Minibinder design against a Culex quinquefasciatus odorant binding protein

The target was a putative salivary odorant binding protein 1 from the mosquito Culex quinquefasciatus.

Target sequence: MKFLAATLLIFTVSSQIFDASGADQKPYDKQHWERTNQLCSRLLRTPQEARDLISQKKFDDDANEAMHCVIRCTGIVSGTYDGERGTVMEMMEVQAQGKTGFAEYRSAAEDCYGGFGPEDYGDDWCKKSYLYFKCDWKAWVQHVKKVE

Starting binder, 94 residues: NEEEKEKKKKRKLIELLEKMIRLAEKNKKENNDDDEEVKEAIKEAKRLVKLFKKTDDLIKMAVLLWRIIFIAEQVMAEEEFLKVYKKIFKVLDE

The two are predicted to dock like this:
Amino acid sequence: MKFLAATLLIFTVSSQIFDASGADQKPYDKQHWERTNQLCSRLLRTPQEARDLISQKKFDDDANEAMHCVIRCTGIVSGTYDGERGTVMEMMEVQAQGKTGFAEYRSAAEDCYGGFGPEDYGDDWCKKSYLYFKCDWKAWVQHVKKVE
Amino acid sequence: NEEEKEKKKKRKLIELLEKMIRLAEKNKKENNDDDEEVKEAIKEAKRLVKLFKKTDDLIKMAVLLWRIIFIAEQVMAEEEFLKVYKKIFKVLDE
Repeated sequence: MKFLAATLLIFTVSSQIFDASGADQKPYDKQHWERTNQLCSRLLRTPQEARDLISQKKFDDDANEAMHCVIRCTGIVSGTYDGERGTVMEMMEVQAQGKTGFAEYRSAAEDCYGGFGPEDYGDDWCKKSYLYFKCDWKAWVQHVKKVE
Repeated sequence: NEEEKEKKKKRKLIELLEKMIRLAEKNKKENNDDDEEVKEAIKEAKRLVKLFKKTDDLIKMAVLLWRIIFIAEQVMAEEEFLKVYKKIFKVLDE
């Protein structure tokens, strides 16, 4: 009981920031991702242009602040991004369950993060999250594969 | 007046979230469900609604809405969940 109670307290405190899903032990399916995007887009009043870029997976518009802010919101809501830490690798590993290539993804993404710093985003916290996401998306598409 | 409009929207959202909790409790009672996970989930949803009432930060609101909706889907009857879910998004579009 004492060890279990102490463990629950530690996880409860730690997860209050990152446990957006309550079911973070399983990969998000398509419906869960769609719901996070809908919540974020509606709360942020995201223009249709930026919503379309996200749905078309066109993540190369470095000037589209509205798209960057939806990316930040979705990352924080899903627990895959933290404003201080950047990409939350333990949550990305959860997303990779049942797939191969997580180690290669992680290595490529971490190398990619080294290509930018505070001078690239300044006070633009949405752009900061977008720069992390660009690295993640490129590395994920290249390395993470279904097991067949 | 924009402040009053946003305040009204938040009150409508709170009413809908509280309705989700009531419908979750109704579903638990109708199924005679003593599952500890269901009890803890409803307790957590209530706590999250209290936090939602206290914040105007849009990202924090999104996190709380997502968590409450995620819990509600698992503990409400599906038809009732979908009806309230649609109303939440209608309010968000106002």

The site was mostly helical, with hydrophobic target residues such as L39, L43, I76 and V77 alongside H32, R35, R42 and the loop residues Y28 and R45. The binder faced it mainly with helices 3 and 4. All structures were computed, and each effect on binding was a judgment from the modelled interface, never a measurement. Mutations below refer to the binder, and each trial was compared with the best design so far, called the parent.

1. E73->D, in helix 3, was predicted to be tolerated. The shorter acid kept the salt bridge to target R35, suggesting that either length could reach, although binder F70 slipped off target H32. The starting design remained the parent.

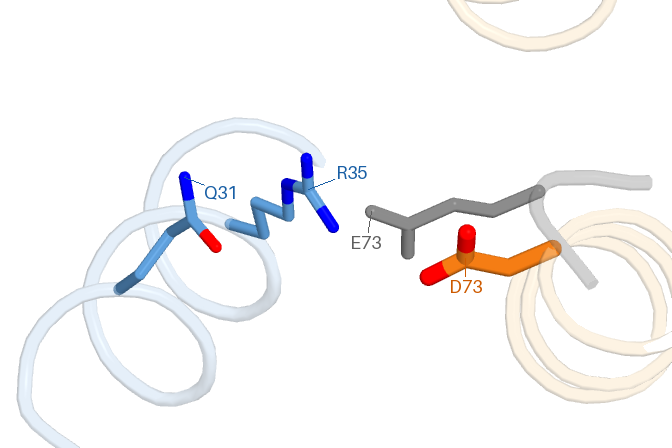
E73->D near target Q31 and R35, with the old side chain gray, the new one orange and target residues blue. Here and below, any dashes link polar atoms that lie close in one sampled model; the text counts only contacts that most of the models share.

2. With F89->M and L92->E in helix 4, computed binding went down sharply, and the pair was dropped. F89 had lain against target Q38, L39 and R42, and L92 against R42 and L43. The mutant could not be placed reliably. Losing the ring or putting a charge beside L43 could each have been responsible.

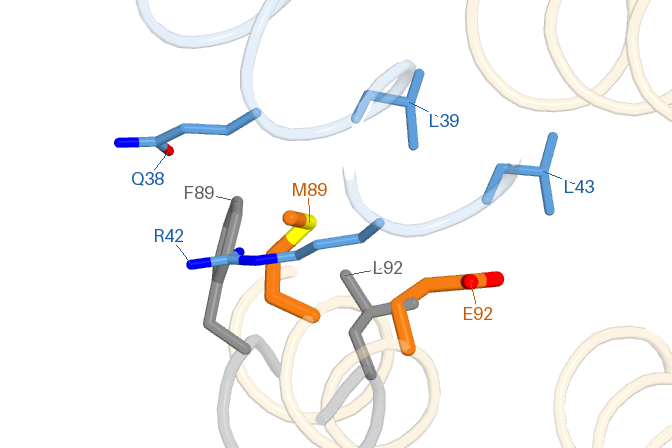
F89->M and L92->E with target Q38, L39, R42 and L43.

3. L92->I was predicted to diminish binding and was not kept. Isoleucine still touched target R42 and L43, but the backbone hydrogen bond to R45 disappeared, and binder L58 left target L44. Branching close to the backbone may have fitted this helix end less well.

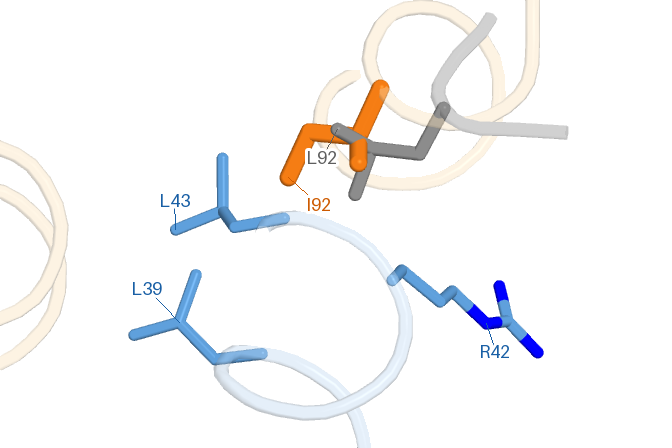
L92->I beside target L39, R42 and L43.

4. L65->W, in helix 3, came out far behind in the prediction and was discarded. Leucine had nestled against target L39 and L43, whereas tryptophan gave no dependable binding arrangement. The indole was probably too large for the space.

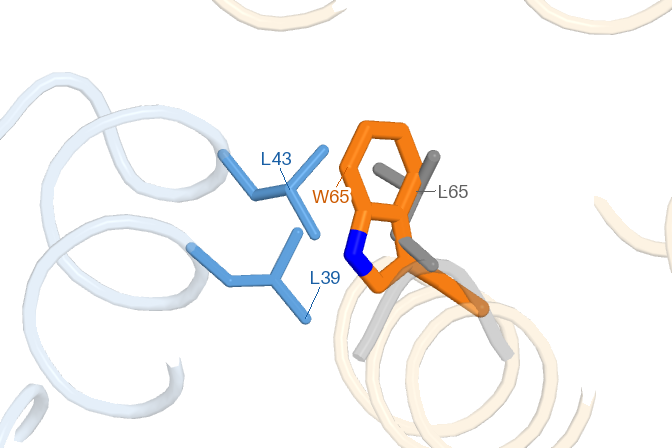
L65->W facing target L39 and L43.

5. L65->F was also expected to reduce affinity greatly and was set aside. Again the model could not settle on a complex. Since both aromatics were hydrophobic, the patch at target L39 and L43 seemed to select for size and shape too.

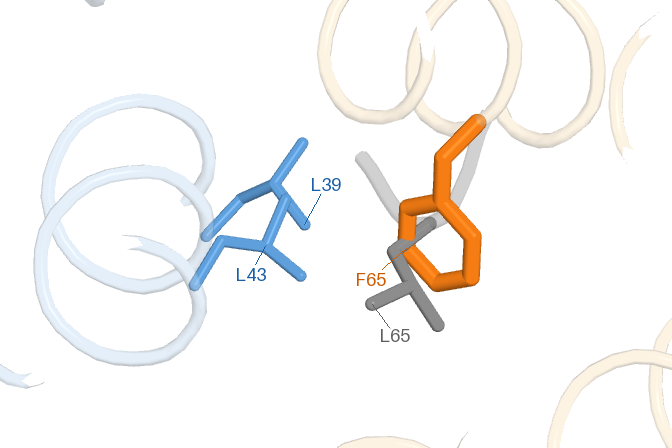
L65->F facing target L39 and L43.

6. R67->Q, in helix 3, left predicted binding about level, so the parent stayed. Arginine had rested on target D19 and hydrogen-bonded to its backbone, while glutamine only grazed T12 and V13. Binder I59 picked up target R72, and F70 lost H32. The D19 contact appeared dispensable.

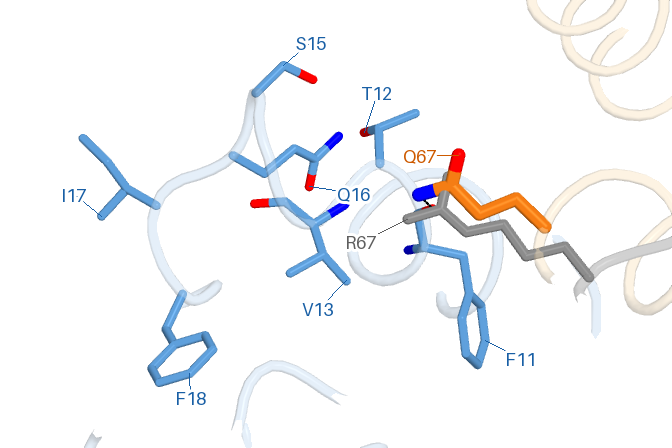
R67->Q near the target stretch from F11 to F18, including T12 and V13.

7. M61->K with F70->Y, both in helix 3, was predicted to boost binding, giving a new parent. M61 had just brushed target L43, and lysine found no consistent partner. Tyrosine sat on target H32 as phenylalanine had. The binder shifted, but the contacts did not explain the gain or assign it to either mutation.

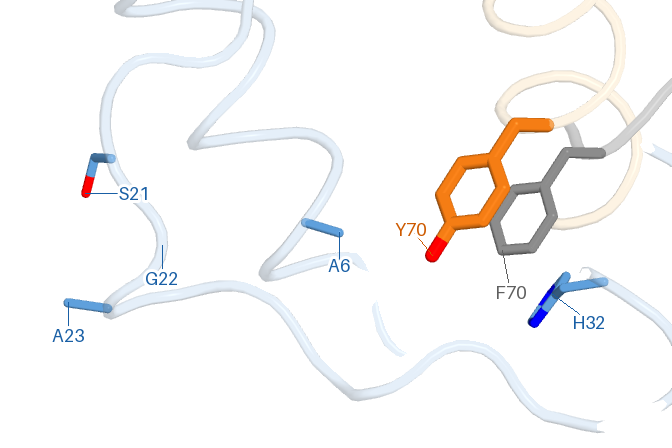
F70->Y with target A6, S21, G22, A23 and H32.

8. V63->Y, in helix 3, came out ahead in the prediction and was carried forward. Valine had touched target I17 and V77, and tyrosine kept V77. Elsewhere, binder K61 met target L43, W66 hydrogen-bonded to T36, and I69 reached R35. The larger ring may have helped by reseating the helix.

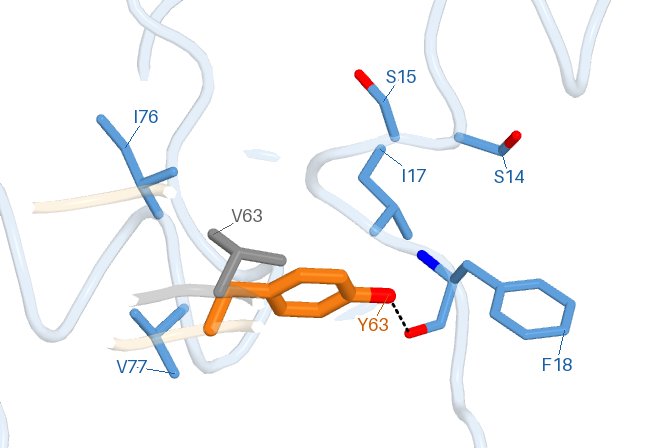
V63->Y near target I17, F18, I76 and V77.

9. L92->I, tried on the new parent, was predicted to be severely damaging and was rejected. Both side chains contacted target R42 and L43, but binder L58 replaced K61 against L43, and K5 approached the similarly charged target R45. This parent already lacked the backbone bond to R45, making side-chain shape the likelier common cause of the two setbacks.

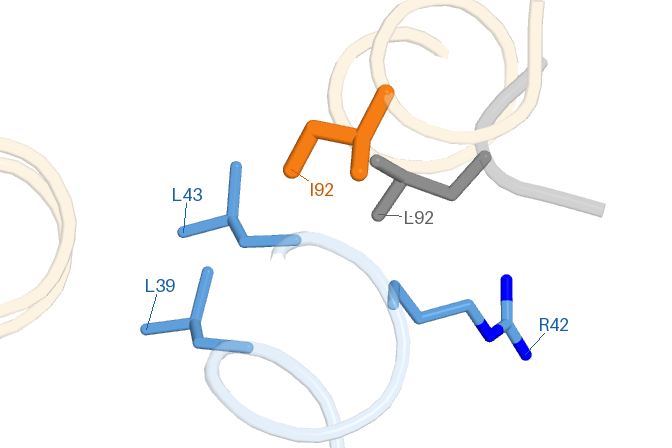
L92->I beside target L39, R42 and L43.

10. Computed binding fell steeply with K61->R and L65->A in helix 3 plus F81->R in helix 4, and none was retained. The original residues had touched target L43, L39 and, faintly, R35, respectively. No trustworthy complex emerged. Alanine may have left a gap, or the arginines may have been repelled by this basic surface.

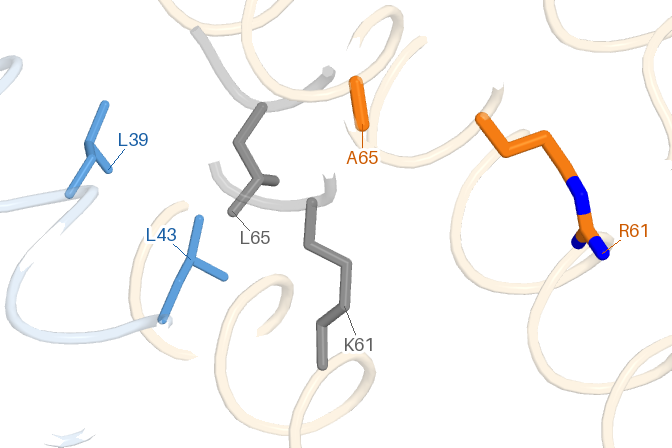
L65->A and K61->R with target L39 and L43.

11. F89->H with D93->W, in helix 4, was expected to reduce affinity markedly and was abandoned. The pair put a more polar ring where F89 had covered target Q38, L39 and R42, and removed the acid that had paired with R42. The binder's position became uncertain, and neither mutation could be singled out.

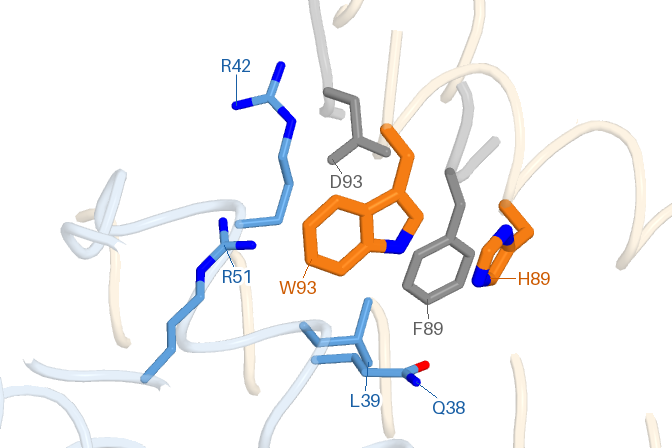
D93->W and F89->H with target Q38, L39, R42 and R51.

12. F89->D alone came out far behind in the prediction, leaving the parent in place. Aspartate formed a salt bridge with target R42 but gave up the ring's packing on Q38, L39 and R42. Binder W66 and Y85 also lost interactions with target R35, although Y85 bonded to Q38 and Y70 met H32. An ion pair apparently could not replace a broad nonpolar contact.

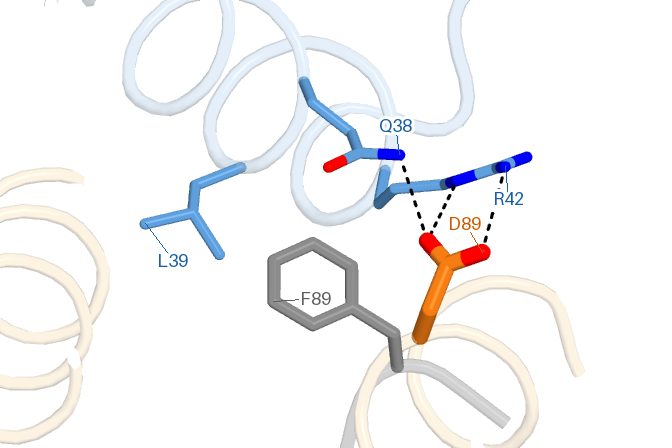
F89->D against target Q38, L39 and R42.

13. I59->Q with R67->Y, in helix 3, was predicted to diminish binding greatly and was not adopted. I59 had leaned on target C73 and I76, while R67 had no stable partner in this parent. The mutant lacked a credible docked position. A polar amide on that hydrophobic patch was a plausible cause, but was not tested alone.

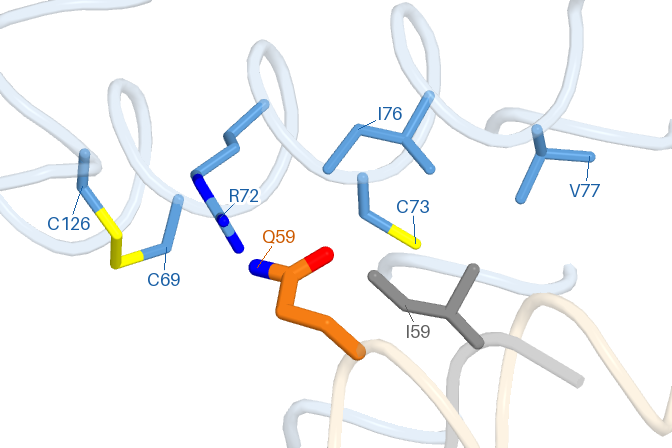
I59->Q near target R72, C73, I76 and V77.

14. W66->D, in helix 3, was predicted to be advantageous and entered the parent. Tryptophan had spanned target Y28, H32, R35, T36 and L39, with a hydrogen bond to T36. Aspartate instead hydrogen-bonded to H32, formed a salt bridge with R35 and touched V77, while binder Y85 lost its bond to R35. This largely polar pocket seemed to suit a small acid better than a bulky ring.

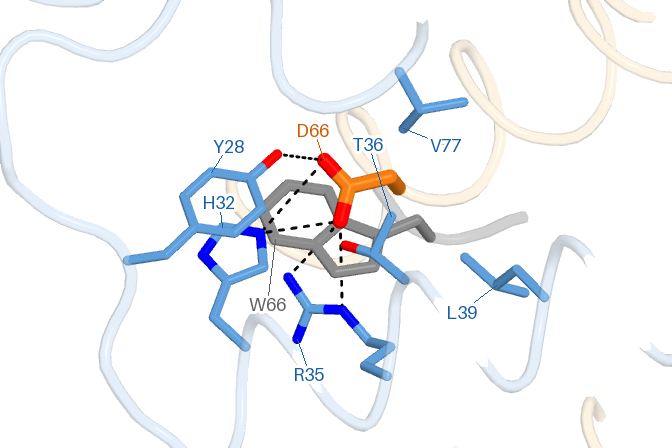
W66->D among target Y28, H32, R35, T36, L39 and V77.

15. R67->K made little difference to computed binding, and the parent was unchanged. Arginine had by now formed a salt bridge with target D24, whereas lysine merely skimmed F18. As with glutamine, the arginine's contact appeared to matter little.

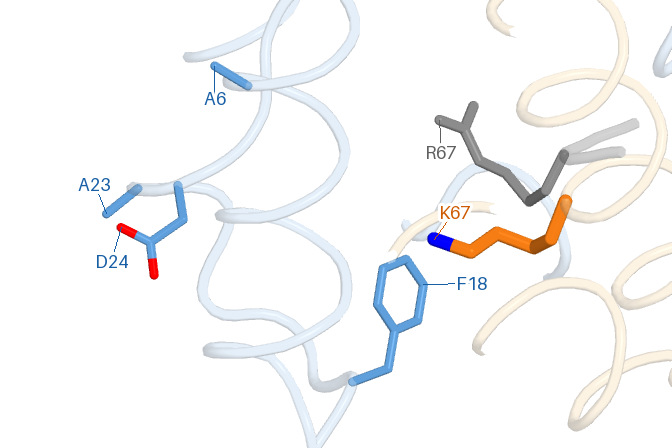
R67->K near target A6, F18, A23 and D24.

16. Y63->V, D66->W and Y70->F, which restored three starting residues, sent computed binding far down and were not kept. Valine traded target F18 for I76, tryptophan refilled the pocket without aspartate's salt bridge, and phenylalanine stayed on H32. Binder K61 and I69 lost target L43 and R35, respectively. The result supported the earlier gains as a group, without dividing the credit.

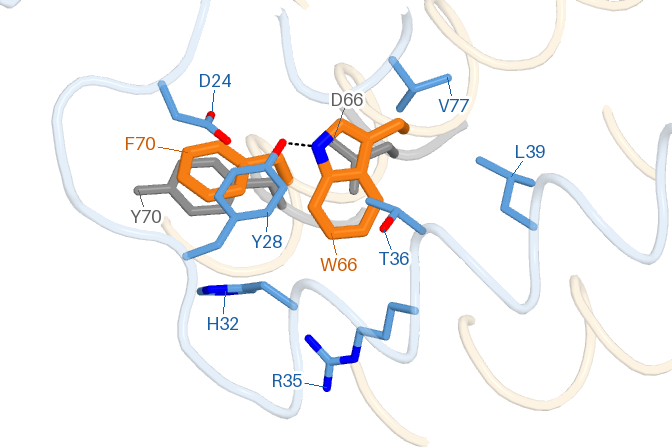
D66->W and Y70->F with target Y28, H32, R35, T36, L39 and V77.

17. R67->K and I69->L in helix 3, with Y85->E in helix 4, were expected to enhance affinity and were adopted. K67 hydrogen-bonded to target Y28 in place of arginine's bridge to D24, and L69 added L39 to the existing R35 contact. E85 formed a salt bridge with R35, where tyrosine had packed. Binder D66 exchanged its R35 bridge for a hydrogen bond to T36, and F89 reached R35. Lysine alone had been neutral, so the other mutations or the combination probably supplied the gain.

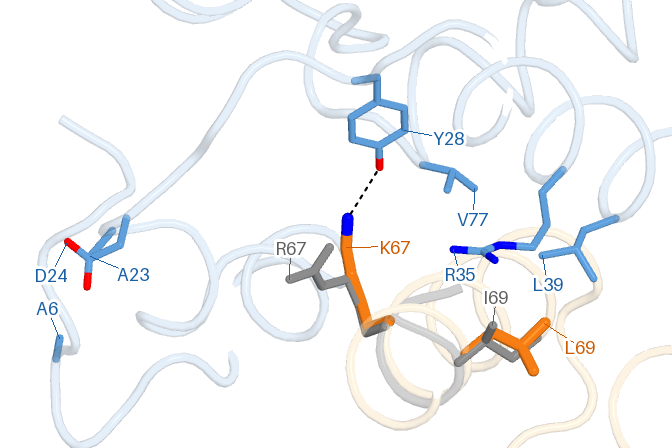
R67->K and I69->L with target D24, Y28, R35, L39 and V77.

The design from trial 17 was the best overall, with a confidently modelled interface and predicted binding far above the start. It carried M61->K, V63->Y, W66->D, R67->K, I69->L, F70->Y and Y85->E.

Final binder: NEEEKEKKKKRKLIELLEKMIRLAEKNKKENNDDDEEVKEAIKEAKRLVKLFKKTDDLIKKAYLLDKILYIAEQVMAEEEFLKVEKKIFKVLDE

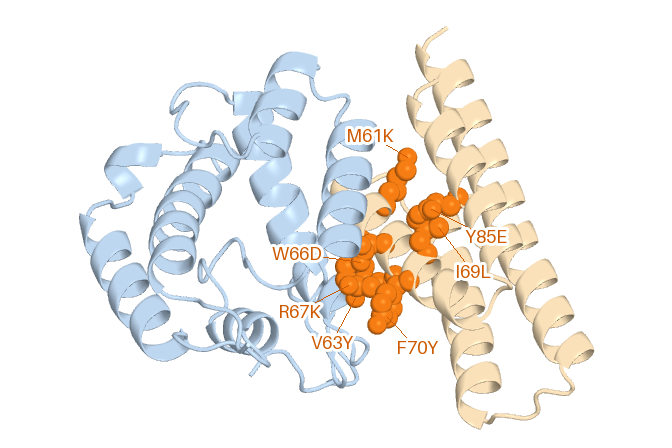
The final complex, with the target pale blue, the binder pale orange and side chains differing from the start as orange spheres.

The predictions favored closely fitted hydrophobic side chains over target L39, L43 and the stalk of R42: leucine at binder positions 65 and 92, and phenylalanine at 89. They also favored tyrosine at 63, against target I17 and V77. Binder I59 on target C73 and I76, L69 on R35 and L39, and Y70 on H32 completed the packing, though their individual worth was not isolated.

On the polar side, the predictions favored aspartate at binder 66, which ended up hydrogen-bonded to target Y28, H32 and T36. The best design also met the target's arginines with acids: binder E73 and E85 at R35, D93 at R42, and E6 at R45. Position 73 accepted either acid, and 67 accepted arginine, lysine or glutamine. The predictions argued against aromatics at 65, isoleucine at 92, and giving up the ring at 89, even for a salt bridge.